The target is a NUDIX domain-containing protein from Laceyella. Its binding site spans a helix and neighbouring loops, mixing charged side chains with hydrophobic ones. Every structure and binding effect described here comes from computation, and none has been measured in a laboratory.

Target sequence: MVFGDSKTCSFVVVGVHVLAVNEKGQVLLKQNGDRWEVPGSLLELGEELEDAARRGFFEETGLVMGSMRLVGVFSGKKYLFQFDDEQAYLVTAVYATSEIYGDFLEANRIQYFNLSQIPTVTEKTHLDFIERLRKQSLPGVCQ

Starting binder, a nanobody: EVQLVESGGGVVQPGGSLRLSCVASRITFPLGTVAWYRQTPGNQRDWLATIHTRGLTGYADSVKGRFTVSRDNAKNTVYLQMNSLRPEDTALYYCRDLNYDYWGQGTLVTVSS

This is the structural model for those sequences.
């Protein structure tokens, strides 16, 4: 979707992010360059948000998730990103899962972290996702 | 209420093959991302394979190269092709729609001479 009549070309994109939490309550992050990030992707045309989350998570980590729940939808000024002469406005749905299958694609770039020890060089907007999860006191899944 | 229905289980000799099918109990319910699991008595259900709505697949190490998950969206059906079967593959096999967390009742596969 493109916002009208601005001299700068602006458009809205929809994203997804996945907070994968292991049995110890640790969240999975992926390293991109020097920064740690919550795995995610952009929504493709006609794709359901939950399917995009599964696809993005698998493509970034090699892991398959089972059930998931919505943590929240994030939007606003801190999600405006400048690209050359364009602006992208990200609206992102953040999901959590504790059902994780498979093996990492790049084990040295993917790590679980305690919620109290998130690396200081983590992507700033993703810290909001992690904090929202922290406040919700994610329940364990007993099977 | 929607239930998934597995079919295609049976008795087969070691080295044999079976093809399992997974459908929804209601013709109008489109299957989402579907996963296959199996369970032996006294054990947890083990994840085997998943197929996303757009065809992307993932497999457990125990079945890679022997099992293939596929889907036919026109028939609203997901399949599990099981080749080179072994006695340790004997189990109750379930499909699960991960988008809605619906399960089937299971279909029994027995691998024995």
């Amino acid at each position: 979707m493109v916002f009208g009549d601005s001299k700068t070309c602006s458009f809205v994109v929809v994203g997804v992010h996945v907070l994968a939490v292991n049995e110890k309550g640790q969240v999975l992050l992926k390293q991109n360059g020097d920064r740690w990030e919550v795995p995610g992707s952009l929504l493709e045309l006609g794709e359901e948000l939950e399917d995009a989350a599964r696809r993005g998570f698998f493509e970034e980590t090699g892991l398959v998730m089972g059930s998931m729940r919505l943590v929240g939808v994030f939007s606003g000024k801190k999600y405006l990103f400048q690209f050359d002469d364009e602006q992208a406005y990200l609206v992102t749905a953040v999901y959590a899962t504790s059902e994780i299958y498979g093996d990492f694609l790049e084990a040295n770039r993917i790590q679980y972290f305690n919620l109290s020890q998130i690396p200081t060089v983590t992507e700033k907007t993703h810290l909001d996702f992690i904090e929202r999860l922290r406040k919700q006191s994610l329940p364990g899944v007993c099977q | 209420e929607v239930q998934l229905v597995e079919s295609g289980g049976g008795v087969v000799q070691p080295g044999g093959s079976l093809r399992l099918s997974c459908v929804a109990s209601r013709i109008t319910f489109p299957l989402g991302t579907v996963a296959w699991y199996r369970q032996t008595p006294g054990n947890q259900r083990d994840w085997l394979a998943t197929i996303h709505t757009r065809g992307l697949t993932g497999y457990a190490d125990s079945v890679k190269g022997r099992f293939t998950v596929s889907r036919d969206n026109a028939k609203n059906t997901v399949y599990l092709q099981m080749n080179s079967l072994r006695p340790e593959d004997t189990a109750l096999y379930y499909c699960r729609d991960l988008n809605y967390d619906y399960w089937g009742q299971g279909t029994l596969v027995t691998v024995s001479s």

Residues are numbered sequentially along each chain, not by an antibody scheme. All mutations are in the binder, whose three binding loops are CDR1, CDR2 and CDR3. The starting design is the first running best.

## Mutant 1: H52→W

Problem: What does H52→W in CDR2 do to binding?

Solution: The mutant is predicted to bind about as well as the start, which stays the running best. Histidine only grazes target R54 and R55, whereas tryptophan lies against both and reaches target F58 and V64. More contact does not by itself bring a gain.

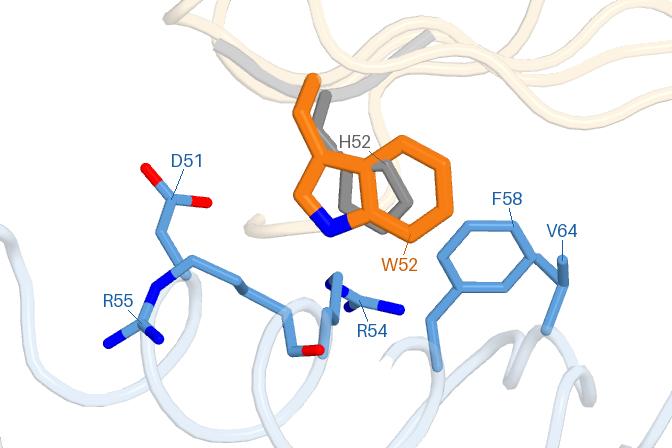
H52→W near target D51, R54, R55, F58 and V64, with the old side chain gray, the new one orange and target residues blue. These views use one predicted model apiece and draw its polar contacts as dashes; the description keeps to bonds found in a majority of the models.

## Mutant 2: R54→Y

Problem: How does R54→Y in the binder's CDR2 fare?

Solution: It is expected to be a far weaker binder and is dropped. Arginine forms a salt bridge with target E44, hydrogen-bonds to the backbone of target L45 and rests against target E47. The mutant cannot be placed reliably, so a poor fit between the ring and this acidic loop is only an inference.

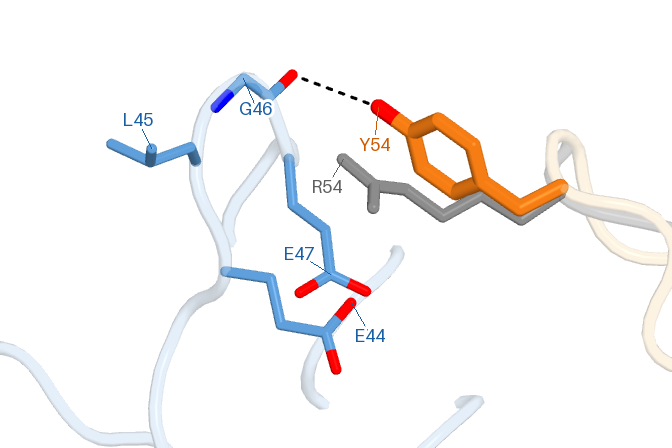
Binder R54→Y beside target E44, L45, G46 and E47.

## Mutant 3: T50→K

Problem: What follows from T50→K in CDR2?

Solution: This mutant is predicted to bind far worse, so threonine stays. Threonine sits against target V64, while lysine yields no dependable model of the complex. A long, charged side chain probably suits this small hydrophobic contact poorly.

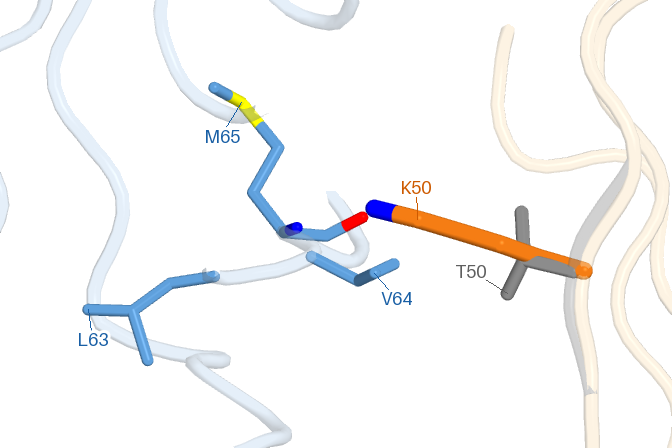
T50→K laid onto the earlier design's pose, with target L63, V64 and M65.

## Mutant 4: L98→Y

Problem: How does L98→Y in CDR3 compare with the running best?

Solution: It is predicted to bind better and becomes the running best. Like leucine, tyrosine lies against target R54 and G66. The backbone hydrogen bond to target R54 disappears, as do binder N99's hydrogen bonds to target D51 and R54. A flat ring may cover the arginine and glycine well enough to outweigh those losses.

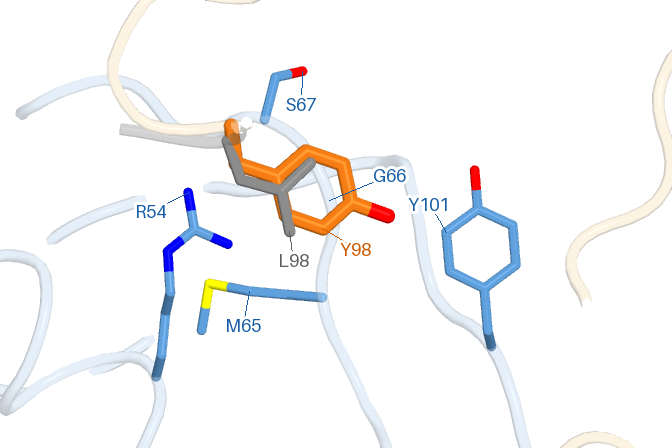
L98→Y with target R54, M65, G66, S67 and Y101.

## Mutant 5: L56→V

Problem: What is the effect of L56→V in CDR2?

Solution: The mutant is expected to be a weaker binder and is not kept. Leucine touches target R55 and F58, but the shorter valine reaches only F58. The lost reach is a plausible cause.

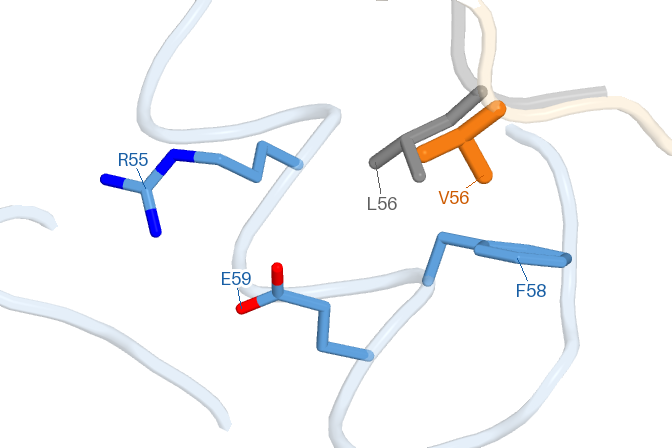
L56→V near target R55, F58 and E59.

## Mutant 6: T50→L

Problem: What happens with T50→L in CDR2?

Solution: It is predicted to bind much worse and is discarded. Threonine contacts target V64, but with leucine the binder's placement is uncertain. Leucine is uncharged, so size or loss of the hydroxyl explains both this and the lysine result better than charge does.

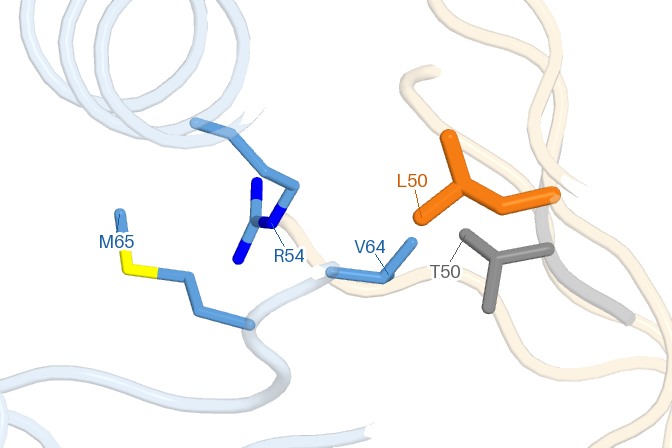
T50→L with target R54, V64 and M65.

## Mutant 7: T50→I

Problem: T50→I retains threonine's branching next to the backbone. How does it fare?

Solution: It too is expected to be a far weaker binder, and T50 remains. Isoleucine still touches target V64, and binder T33 gains a hydrogen bond to target D51, so the contacts do not explain the drop. The position may need threonine's small size or polarity.

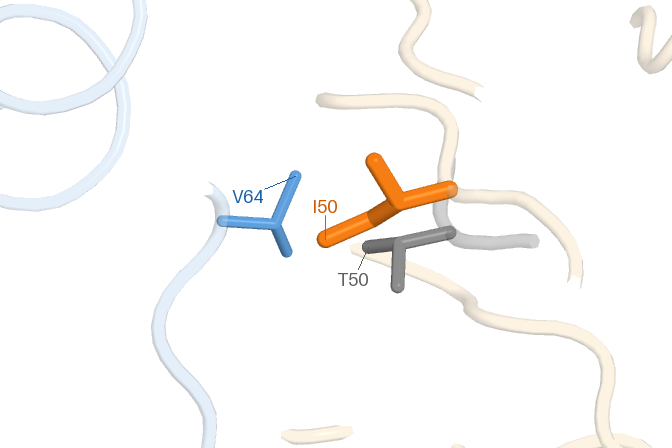
T50→I beside target V64.

## Mutant 8: H52→L

Problem: What does H52→L in CDR2 change?

Solution: The mutant is expected to be a stronger binder and becomes the running best, with Y98 retained. Histidine by now contacts target R54 and F58; leucine contacts target R54 and R55, perhaps fitting their hydrocarbon stems better than histidine or tryptophan. Binder R54 gains a salt bridge to target E47 but nears the like-charged target R55, and binder T53 loses its hydrogen bond to target D51. These shifts leave the source of the gain uncertain.

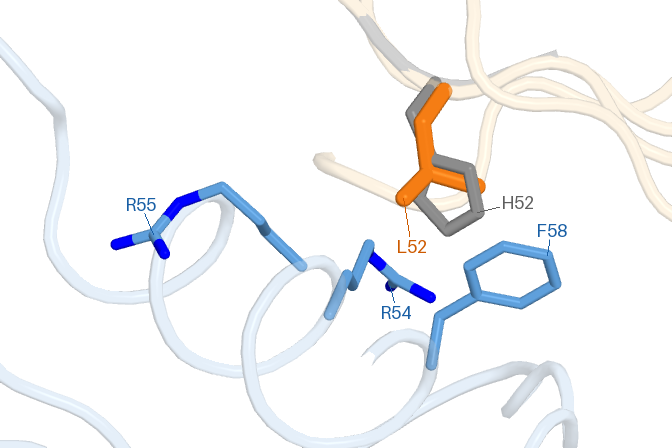
H52→L with target R54, R55 and F58.

## Mutant 9: N99→Y

Problem: How does N99→Y in CDR3 affect binding?

Solution: It is predicted to bind about equally well and is not carried forward. Asparagine now only brushes target D51 and R54, and tyrosine makes similarly faint contact with target E48. Neither seems to contribute much.

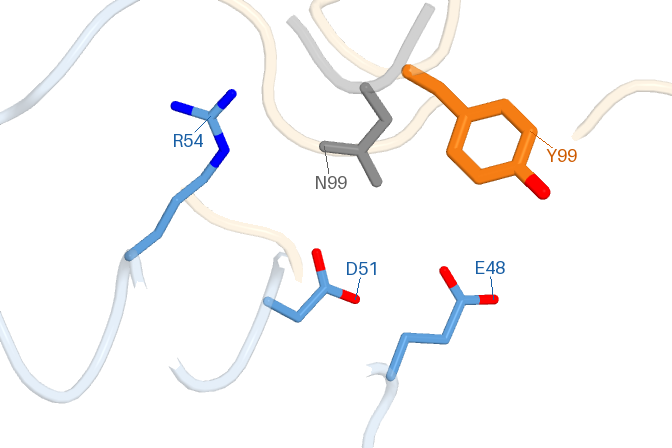
N99→Y near target E48, D51 and R54.

## Mutant 10: R96→S

Problem: What results from R96→S in CDR3?

Solution: This mutant is predicted to bind far worse, so arginine stays. Arginine forms a salt bridge with target E99, whereas the short, neutral serine has no lasting contact with the target. Losing that bridge probably accounts for part of the drop.

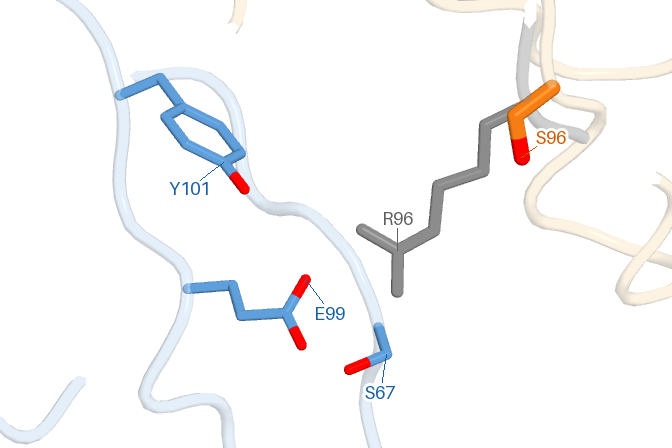
R96→S with target S67, E99 and Y101.

## Mutant 11: Y98→R

Problem: How does the design respond to Y98→R in CDR3?

Solution: It is expected to be a much weaker binder, and Y98 is kept. Tyrosine covers target R54 and G66, while the mutant has no reliable bound position. Repulsion between the new arginine and target R54 is one possible reason.

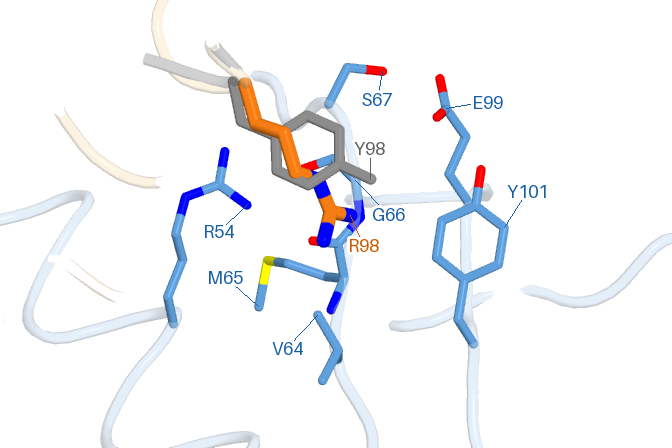
Y98→R laid onto the earlier design's pose, with target R54, V64, M65, G66, S67, E99 and Y101.

## Mutant 12: G58→A

Problem: G58→A adds a methyl group in CDR2. What follows?

Solution: The mutant is predicted to bind better, and A58 joins L52 and Y98 in the running best. Glycine scarcely reaches target V64, whereas alanine nestles against target F58 and V64. The methyl probably fills a small hydrophobic gap and may also stiffen the backbone.

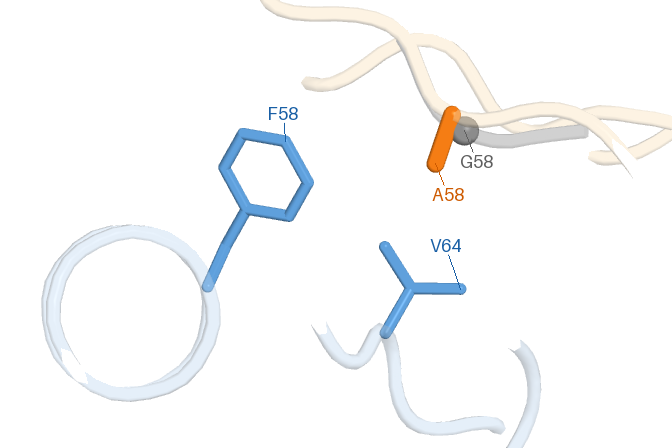
Binder G58→A beside target F58 and V64.

## Mutant 13: Y98→F

Problem: What does removing a hydroxyl by Y98→F in CDR3 do?

Solution: It is expected to be a comparable binder, so tyrosine stays. Phenylalanine keeps the contacts with target R54 and G66 and adds a backbone hydrogen bond to that arginine, while binder W47 and A58 lose their packing against target V64. The ring appears to matter more than the hydroxyl.

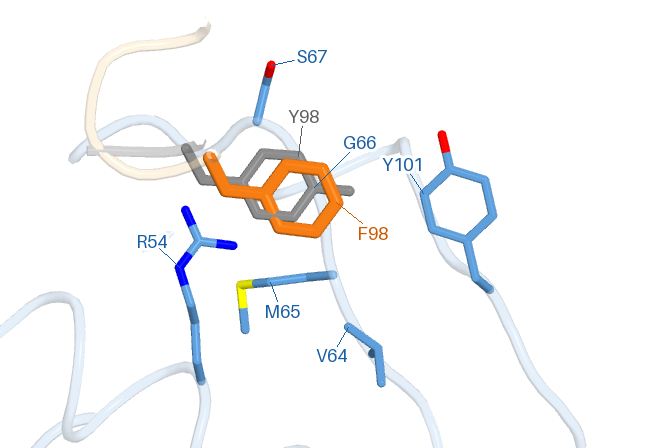
Y98→F with target R54, V64, M65, G66, S67 and Y101.

## Mutant 14: R96→E

Problem: What is the outcome of R96→E in CDR3?

Solution: The mutant is predicted to bind worse and is set aside. The salt bridge to target E99 is gone, and glutamate makes no persistent contact in its place. The contacts do not explain why reversing the charge costs less than serine does.

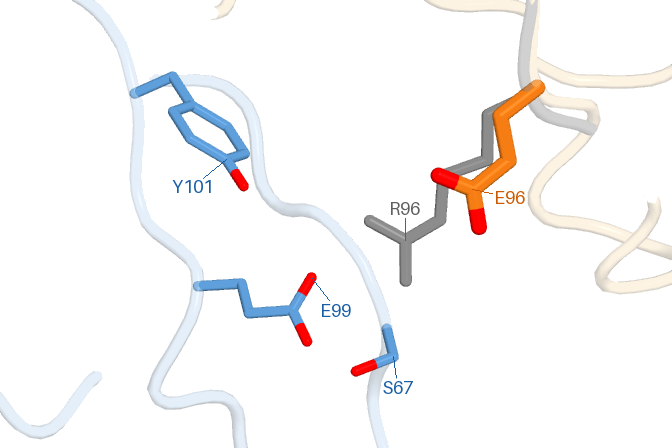
R96→E near target S67, E99 and Y101.

## Mutant 15: R54→E

Problem: How does R54→E in the binder's CDR2 compare?

Solution: It is predicted to bind about the same, and the running best is unchanged. The salt bridges to target E44 and E47 vanish, glutamate sits near the like-charged E47, and binder T53 stops packing against target D51. However, glutamate rests against target R55, whose charge opposes having another arginine nearby. Relief of that repulsion may offset the losses.

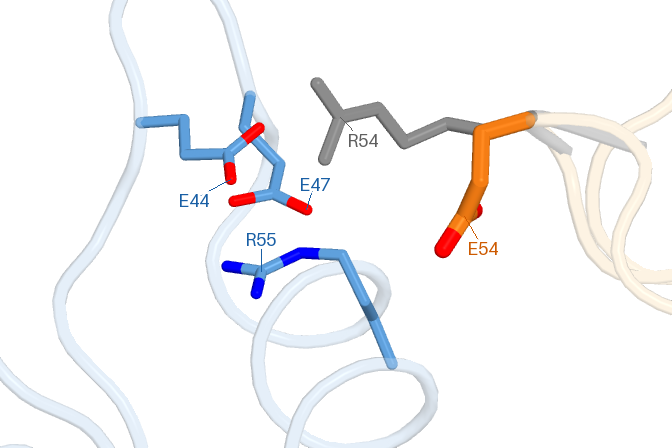
Binder R54→E with target E44, E47 and R55.

## Mutant 16: T57→V

Problem: What comes of T57→V in CDR2?

Solution: The mutant is expected to be a similarly strong binder and is not adopted. Both side chains only skim target F58, although binder L52 gains contact with that residue. Swapping a hydroxyl for a methyl probably matters little at the interface's edge.

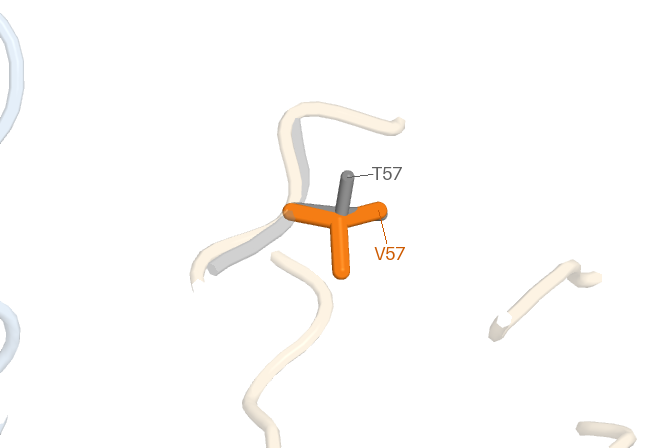
T57→V, with no target residue close enough to be drawn.

## Mutant 17: R54→F

Problem: What does R54→F in the binder's CDR2 do?

Solution: It is predicted to bind far worse, so arginine is retained. Phenylalanine lies against target E47 but cannot replace the salt bridges to target E44 and E47. Together with the tyrosine and glutamate results, this suggests that these charged surroundings suit a flexible, charged side chain over an aromatic ring.

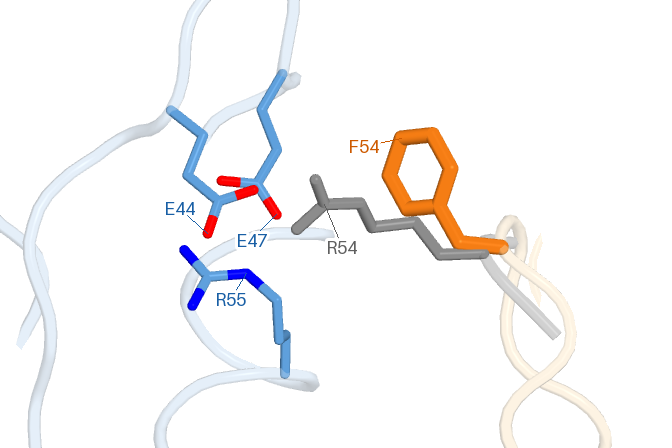
Binder R54→F near target E44, E47 and R55.

## What the target favors

The best design is mutant 12, carrying H52→L, G58→A and L98→Y. It is predicted to bind far better than the start, and its interface is modelled with confidence.

Final sequence: EVQLVESGGGVVQPGGSLRLSCVASRITFPLGTVAWYRQTPGNQRDWLATILTRGLTAYADSVKGRFTVSRDNAKNTVYLQMNSLRPEDTALYYCRDYNYDYWGQGTLVTVSS

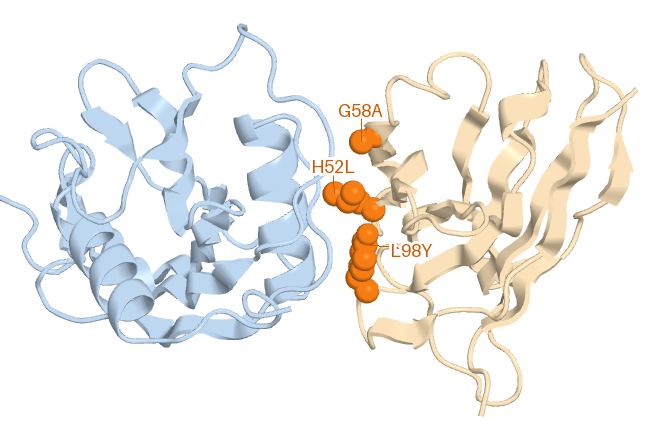
The final complex, with the target pale blue, the binder pale orange and side chains that differ from the start as orange spheres.

The predictions favor closely fitted hydrophobic side chains at the centre of the site: binder L52 against target R54 and R55, binder L56 against target F58, binder A58 against target F58 and V64, and tyrosine or phenylalanine at binder position 98 over target R54 and G66. They also favor binder T50 beside target V64 and binder R96 paired with target E99. Binder position 54 accepts arginine or glutamate.

Several unmutated binder residues also support the modelled interface, though their importance is untested. T33 touches target R54, T53 hydrogen-bonds to target D51, and the framework's Y37 and W47 lie against target Y101.

In the binder, the predictions argue against larger side chains at position 50, aromatic rings at 54, shortening 56 to valine, losing the arginine at 96 and placing one at 98.